Reshaping a nanobody against a YdeI/OmpD-associated protein

The surface this nanobody covered was mostly helical, a strip of charged side chains with a few greasy ones between them. It belonged to a YdeI/OmpD-associated family protein from Flavobacteriaceae. Every structure and binding effect here came from evaluating computer-built interfaces, and none was measured.

Here was the target: MPEELNRILNSNKELNTSFKALIPGKRHEYCEYISEAKREATKLKRLEKITPMIIKGVGLYDKYKNC

And here was the starting nanobody: QVQLVESGGGLVQTGDSLRLSCAASGRSLSEMIVGWFRQAPGKERELVAAILRISGFRYYADFAKGRFTISRDNAKNMLYLRMSSLKPEDTAVYYCAADEFSPDEDDYDSFDYWGQGTQVTVSS

A model of the two together, with the target as the first chain:
């Protein structure tokens, strides 16, 4: 668990609940995505990108399925 | 659009505290990722601290943890950096920056808007 992702989850109850509801593979995708960032600005923007995705219950590489 | 004007820099001694201010116009800081960067002579610009827009998460670089505090006053549209226990290594030009983040943007390494910077010099 990347430190920055862990701290955001600890500070945001809705986000934490949504993250824990993801299957392990999706959680792993998000953790790797944050950990891969070499520059701090990139890491912050990646965190901003994934926040609404986690709330929606989707994985990083999932496409939205429209019915 | 967005204009950012820093103030509060100056010459201080090791161990002193200093508060930097950033006045924003054109857009509300609450609508953007906002933060402070610094650049020492001969070094690359580095992130000091930031506030994320969606989560409100406050990020600090390792060198800033426990010494620096970022804060925002939405009513005044001001961003602050409180620096304490200053060291000569903190000598740099400090920049206020803001970003209108889009998940579709190609370059995540940079912020959209930058102030002109304020010099902080910490003597031994």
């Amino acid at each position: 668990m990347p430190e920055e992702l862990n701290r955001i989850l600890n500070s945001n109850k809705e986000l934490n609940t949504s993250f824990k509801a993801l299957i392990p593979g999706k959680r792993h995708e998000y953790c790797e995505y944050i950990s891969e960032a070499k520059r701090e600005a990139t890491k912050l923007k990646r965190l901003e990108k994934i926040t609404p995705m986690i709330i929606k219950g989707v994985g990083l590489y999932d496409k939205y399925k429209n019915c | 659009q967005v204009q950012l004007v820093e103030s509060g820099g100056g010459l201080v001694q090791t161990g002193d505290s200093l508060r930097l201010s950033c006045a924003a116009s054109g857009r509300s800081l609450s609508e953007m990722i906002v933060g402070w960067f610094r650049q020492a002579p001969g070094k690359e610009r580095e992130l000091v601290a930031a506030i994320l827009r969606i989560s409100g998460f406050r990020y600090y670089a390792d060198f800033a943890k426990g010494r620096f505090t970022i804060s925002r006053d939405n009513a005044k549209n001001m961003l602050y950096l409180r620096m304490s226990s200053l060291k000569p290594e903190d000598t740099a030009v400090y920049y206020c920056a803001a970003d209108e983040f889009s998940p579709d943007e190609d370059d995540y390494d940079s912020f959209d808007y930058w102030g002109q910077g304020t010099q902080v010099t910490v003597s031994s």

Numbering ran sequentially along each chain, without an antibody scheme. The binder's CDR2 lay across target Leu44, Glu48 and a neighboring helix, while CDR3 gathered around target Lys45. Each variant was built on the best design so far, which I'll call the reference. Changes were always in the binder, and the residues they touched were the target's.

We begin with L52W and Y59H in CDR2 and F101Y in CDR3. Leu52 had rested on target Leu44, Tyr59 on Glu4, Glu40 and Leu44, and Phe101 on Lys45, Glu48 and Lys49. After these changes, predicted affinity was far lower. No reliable pose emerged, so crowding by the tryptophan was only one possibility.

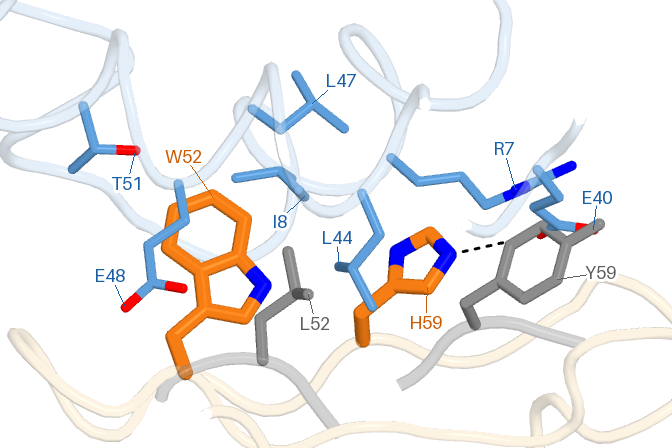
L52W and Y59H near target Glu40, Leu44 and Glu48, with old side chains gray, new ones orange and target residues blue. The close-ups each come from a single predicted structure, whose polar contacts are dashed; the text follows the consensus of the predictions, so the two can differ.

Y59K and F111L replaced the tyrosine, which also hydrogen-bonded to target Glu40, and a CDR3 ring lying against Lys45. The complex was predicted to be much looser than with the reference. The binder could not be placed confidently. Perhaps the rings supplied packing that neither replacement could match.

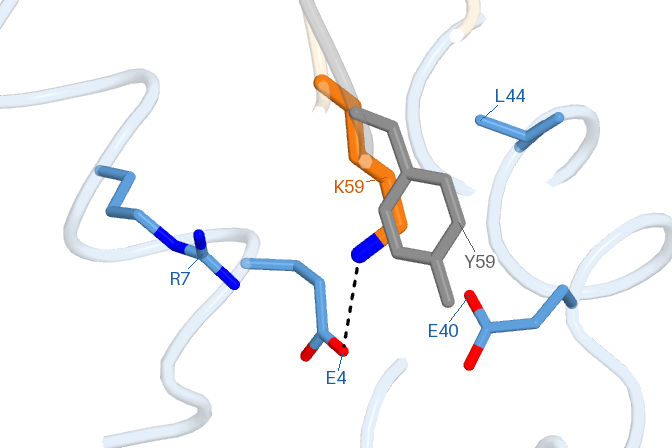
Y59K beside target Glu4, Arg7, Glu40 and Leu44.

Next came R58Y, D99T and Y108Q. Arg58 had grazed target Arg7, Asp99 had formed a salt bridge with Lys45, and Tyr108 had covered Thr42, Lys45 and Arg46. In short, binding was likely worse. Tyr58 found no steady partner and Gln108 hardly reached the target. Thr99 still touched Lys45 but could not pair with its charge, a plausible cost.

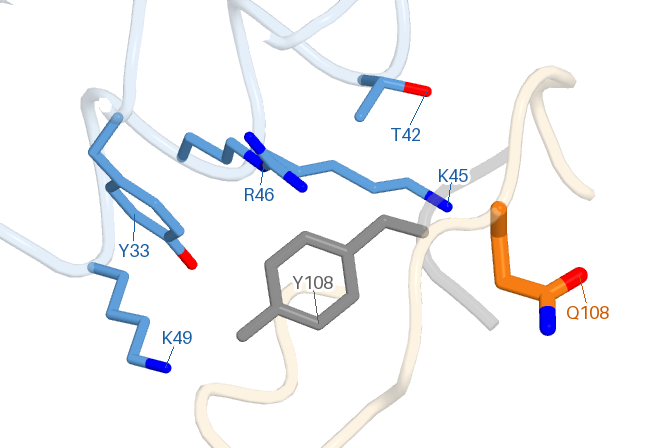
Y108Q near target Thr42, Lys45 and Arg46.

D99W and E105Y exchanged the CDR3 acids that paired with target Lys45 for aromatic rings. With them, the modelled complex weakened. Trp99 lay against Lys45 and Glu48, while Tyr105 only brushed Lys45. The new packing apparently did not repay the lost charge pairing.

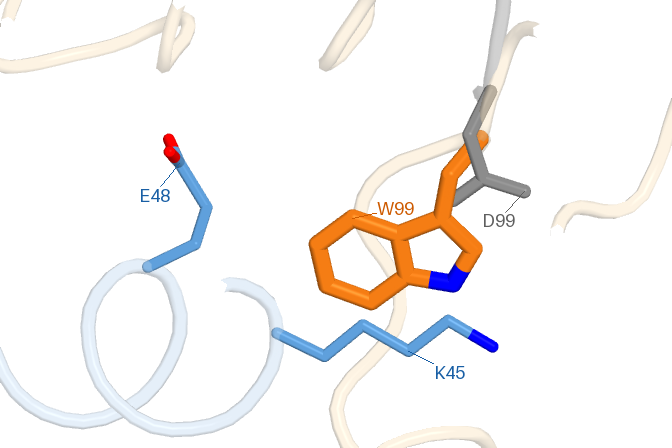
D99W beside target Lys45 and Glu48.

F101Y and Y108W enlarged the rings on either side of target Lys45. Were the binder to take them on, the expected result would be a loss of binding. Tyr101 kept Glu48 and Lys49 but left Lys45, and Trp108 made only glancing contact. Salt bridges appeared elsewhere, but the looser wrapping of Lys45 may have mattered more.

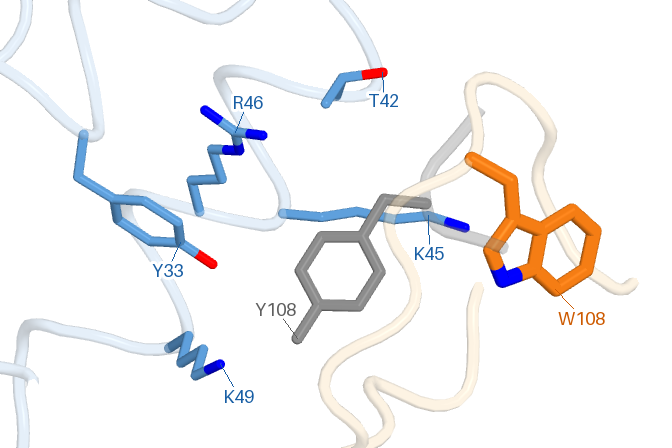
Y108W near target Thr42, Lys45 and Arg46.

D99S and F101R altered an acid and a ring that both met target Lys45. Predicted affinity was greatly diminished against the reference, and no credible pose formed. Removing a negative charge and adding a positive one beside Lys45 and Lys49 could well have caused repulsion.

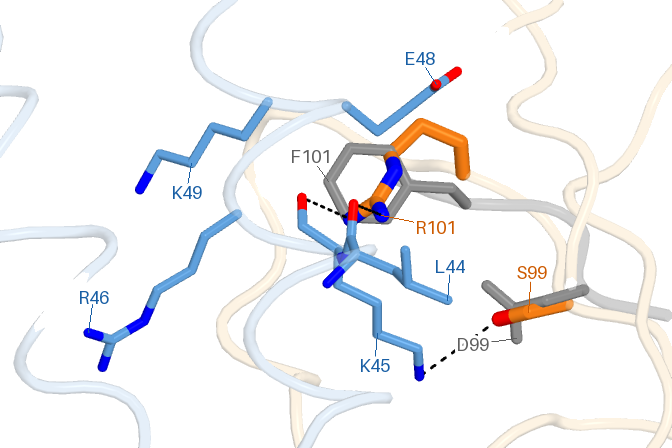
F101R and D99S near target Lys45, Glu48 and Lys49.

R53S, F57R and Y108D spanned CDR2 and CDR3. Arg53 had paired with target Glu48, Phe57 had rested on Arg7 and Ile8, and Tyr108 had covered the patch around Thr42. Afterward, computed affinity was far lower. Without a dependable pose the cause stayed open, though an arginine facing Arg7 was a suspect.

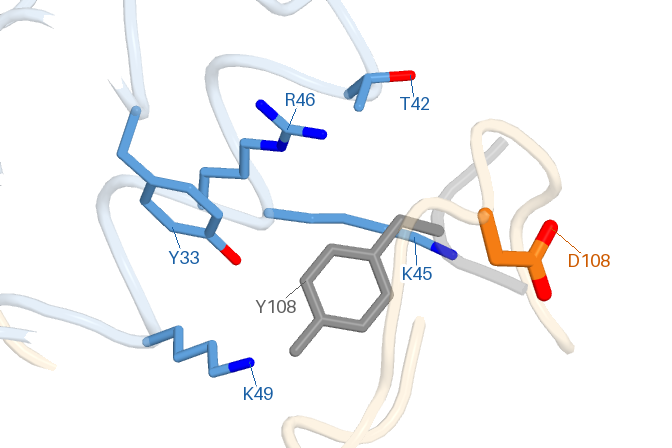
Y108D near target Thr42, Lys45 and Arg46.

L52I and D99G changed the leucine on target Leu44 and the aspartate on Lys45. The complex was likely far looser than the reference complex, and its geometry was uncertain. Glycine removed the charge and may have slackened the loop, while isoleucine's earlier branch may have fitted poorly.

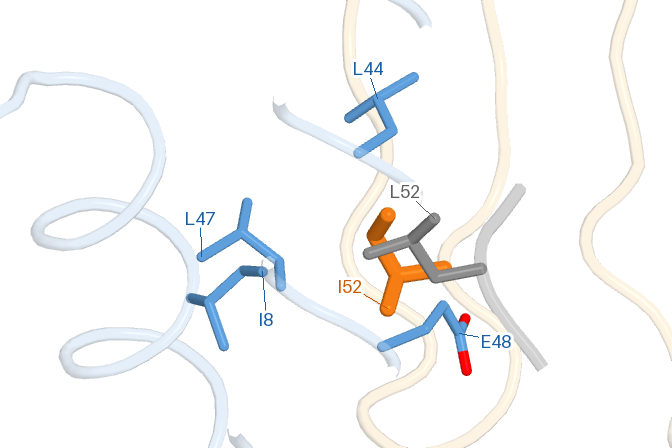
L52I near target Ile8, Leu44, Leu47 and Glu48.

Then came Y59F, F101E and Y108Q, at the rings touching target Glu40, Lys49 and Thr42, respectively. The short version was a predicted drop in binding. Phe59 still covered Leu44 but had no hydroxyl for Glu40. Glu101 made no lasting contact and Gln108 only skimmed Lys45, suggesting that a complementary charge did not simply replace packing.

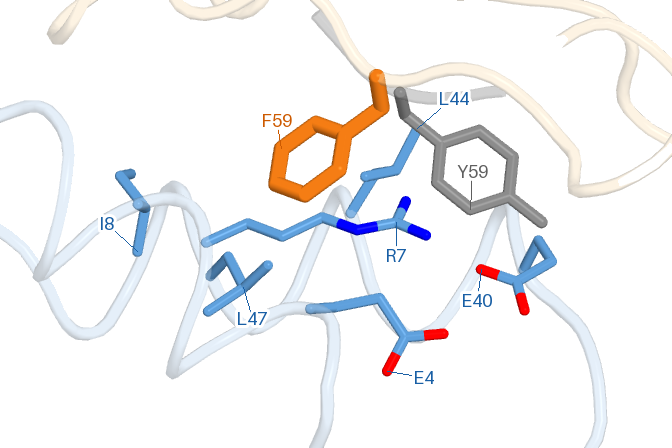
Y59F among target Glu4, Arg7, Glu40, Leu44 and Leu47.

S55T, Y108N and D109P followed. Ser55 had brushed target Ile8 and Asn12, Tyr108 had covered Thr42, Lys45 and Arg46, and Asp109 had hydrogen-bonded to Thr42. Owing to these changes together, the modelled complex strengthened, and this variant became the reference.

Thr55 made light contacts, Asn108 formed a hydrogen bond with Lys45 involving the backbone, and Pro109 lay against Arg39. Binder Asp106 reached target Tyr33 and Lys49, and Asp107 paired with Arg46, although binder Glu44 and Glu105 lost their salt bridges. Proline may have helped set a new loop shape, but no change was tested alone.

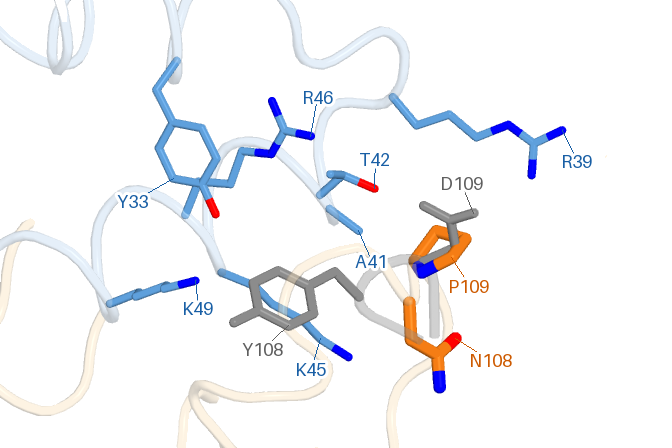
Y108N and D109P near target Arg39, Thr42, Lys45 and Arg46.

On that background came I33P, at a CDR1 residue touching target Glu48, and E105D, at an acid now only grazing Lys45. Taking them on was predicted to cost a great deal of binding. Both kept their contacts, but binder Arg53 lost its salt bridge to Glu48 and Ile54 its packing there. Proline may have disturbed the neighboring CDR2.

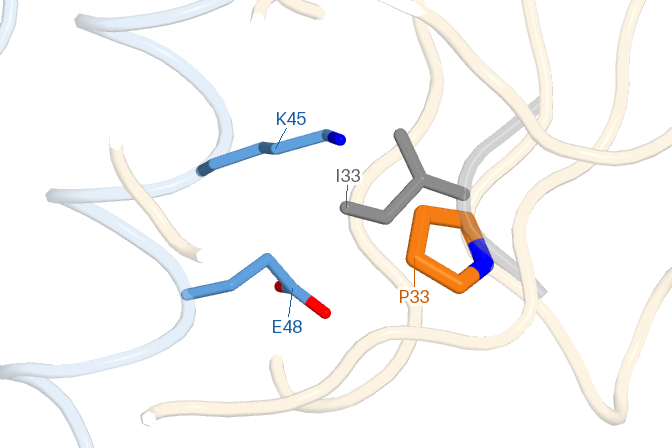
I33P beside target Lys45 and Glu48.

L52P and P109E replaced the residues resting on target Leu44 and Arg39. Expected affinity fell far below the reference, with no trustworthy pose. A proline at the start of CDR2 could have distorted the backbone, and losing the one in CDR3 could have relaxed that loop.

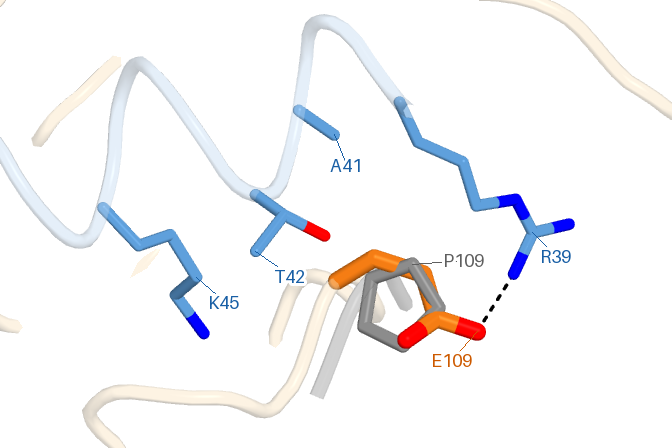
P109E near target Arg39, Ala41, Thr42 and Lys45.

A50L enlarged a CDR2 residue barely reaching target Leu44, while Y59F and F101Y revisited the rings at Glu40 and Lys45. After these changes, predicted affinity was lower. Leu50 did pack against Leu44, but Phe59 lacked the hydrogen bond to Glu40 and Tyr101 again left Lys45. Those losses may have outweighed the gain.

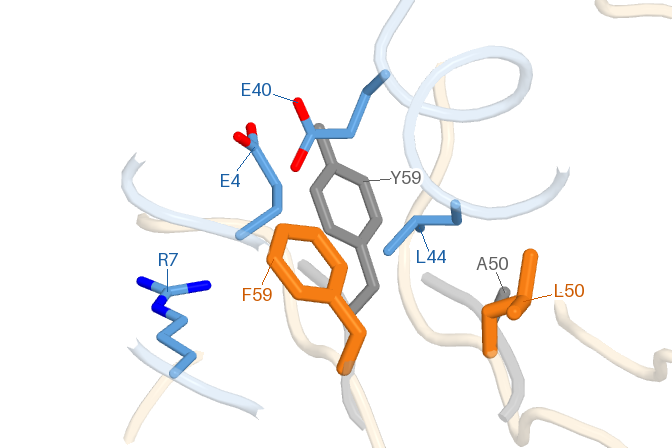
Y59F and A50L near target Glu4, Arg7, Glu40 and Leu44.

I54L and E105W came next. Ile54 had touched target Glu48, Thr51 and Pro52, with a backbone hydrogen bond to Glu48, while Glu105 scarcely met Lys45. The complex was likely tighter, and this became the reference.

Leu54 kept the same partners. Trp105 spread across Thr42, Lys45, Arg46 and Lys49, and binder Glu44 regained target Arg39, though Asp106 lost its polar contacts. A broad ring suits the hydrocarbon stems of lysine and arginine, a plausible explanation, but the leucine's share could not be separated.

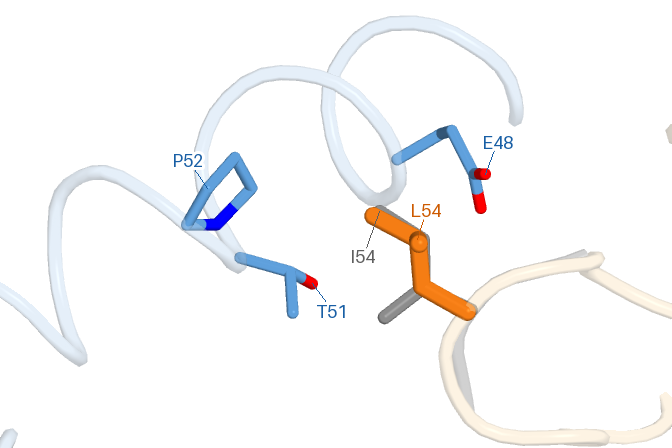
I54L against target Glu48, Thr51 and Pro52.

L52H and W105Y altered the leucine, now on target Leu44 and Leu47, and that broad ring. In brief, binding was likely much worse. His52 left Leu44 for nearby residues, Leu54 lost its hold on Glu48, and Tyr105 only skimmed Lys45. A polar ring in a greasy spot and reduced coverage in CDR3 could both have contributed.

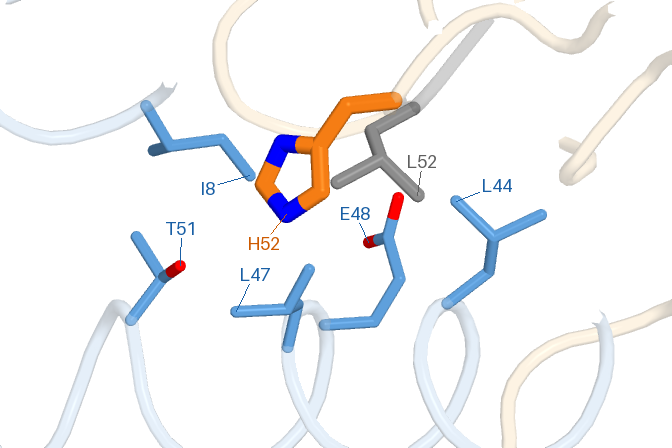
L52H near target Ile8, Leu44, Leu47, Glu48 and Thr51.

P109D restored the original aspartate opposite target Arg39, and F111L shrank a ring now resting on Leu44. With this pair, the computed complex weakened sharply. Asp109 gained a salt bridge with Arg39, but Leu111 had no consistent contact. Lost packing or lost loop stiffness may have overwhelmed the new charge pair.

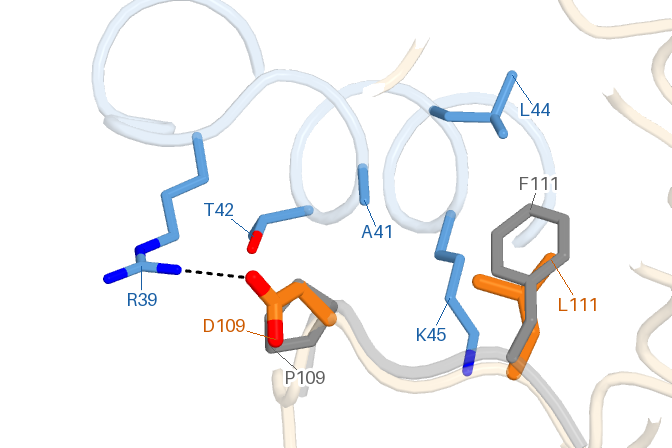
P109D and F111L near target Arg39, Ala41 and Leu44.

I33V shortened a residue touching target Leu44 and Glu48, and L54Q put a polar group against Glu48, Thr51 and Pro52. The binder would be expected to lose much of its affinity. Val33 no longer reached Leu44 and Trp105 slipped off Thr42, while Gln54 kept the same partners. Weaker hydrophobic packing seemed a reasonable reading.

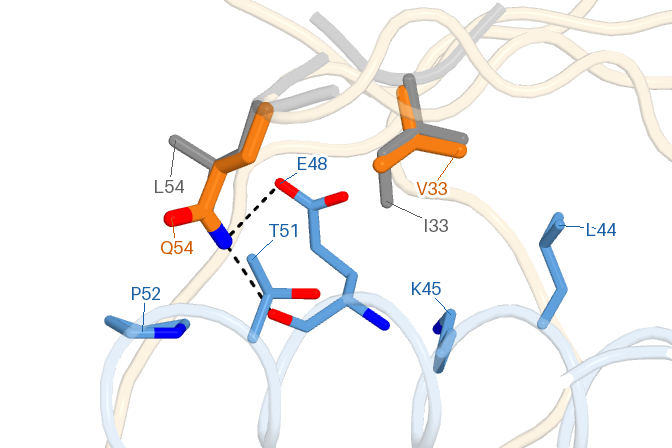
L54Q and I33V near target Leu44, Glu48, Thr51 and Pro52.

T55S trimmed a residue now packed against target Ile8, and P109M replaced the proline on Arg39. Predicted affinity was greatly reduced. Ser55 let go of Ile8, Met109 still met Arg39, and binder Ala50 and Tyr59 lost some packing. The missing methyl group or a freer CDR3 might have been responsible.

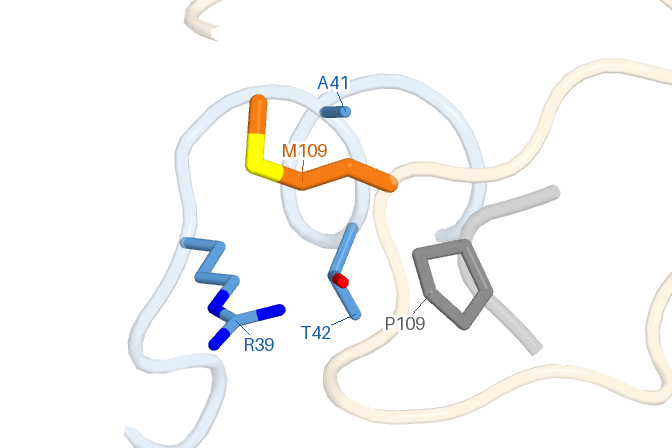
P109M near target Arg39, Ala41 and Thr42.

The best design overall therefore carried I54L, S55T, E105W, Y108N and D109P. It was predicted to bind far better than the start, with a moderately confident interface.

Its sequence was: QVQLVESGGGLVQTGDSLRLSCAASGRSLSEMIVGWFRQAPGKERELVAAILRLTGFRYYADFAKGRFTISRDNAKNMLYLRMSSLKPEDTAVYYCAADEFSPDWDDNPSFDYWGQGTQVTVSS

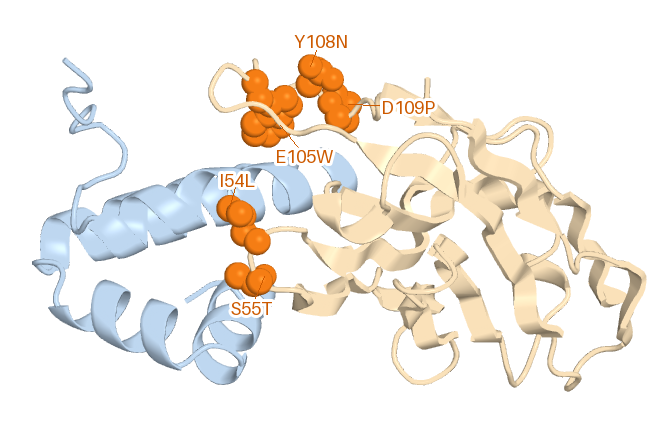
The final complex, with the target pale blue, the binder pale orange and the changed side chains as orange spheres.

So what did this target want? Around target Leu44, the predictions favored close hydrophobic packing from binder Ile33, Leu52 and Phe111, with Tyr59 adding a hydroxyl for Glu40. Target Glu48 was held by binder Arg53 and Leu54, and target Ile8 by Thr55 and Phe57. On the basic patch from Lys45 to Lys49, they favored rings and acids together: binder Phe101 and Trp105 over the side-chain stems, with Asp99 and Asp107 meeting the charges. The favored loop also carried Asn108 and Pro109, the latter against target Arg39.

Because changes always came in groups, the warnings were inferences too. The predictions argued against removing the charge at binder position 99, replacing Leu52, Tyr59, Phe101 or Pro109, shrinking Trp105 or Phe111, and putting proline at position 33. They favored keeping the packing intact, since a new salt bridge did not reliably make up for losing it.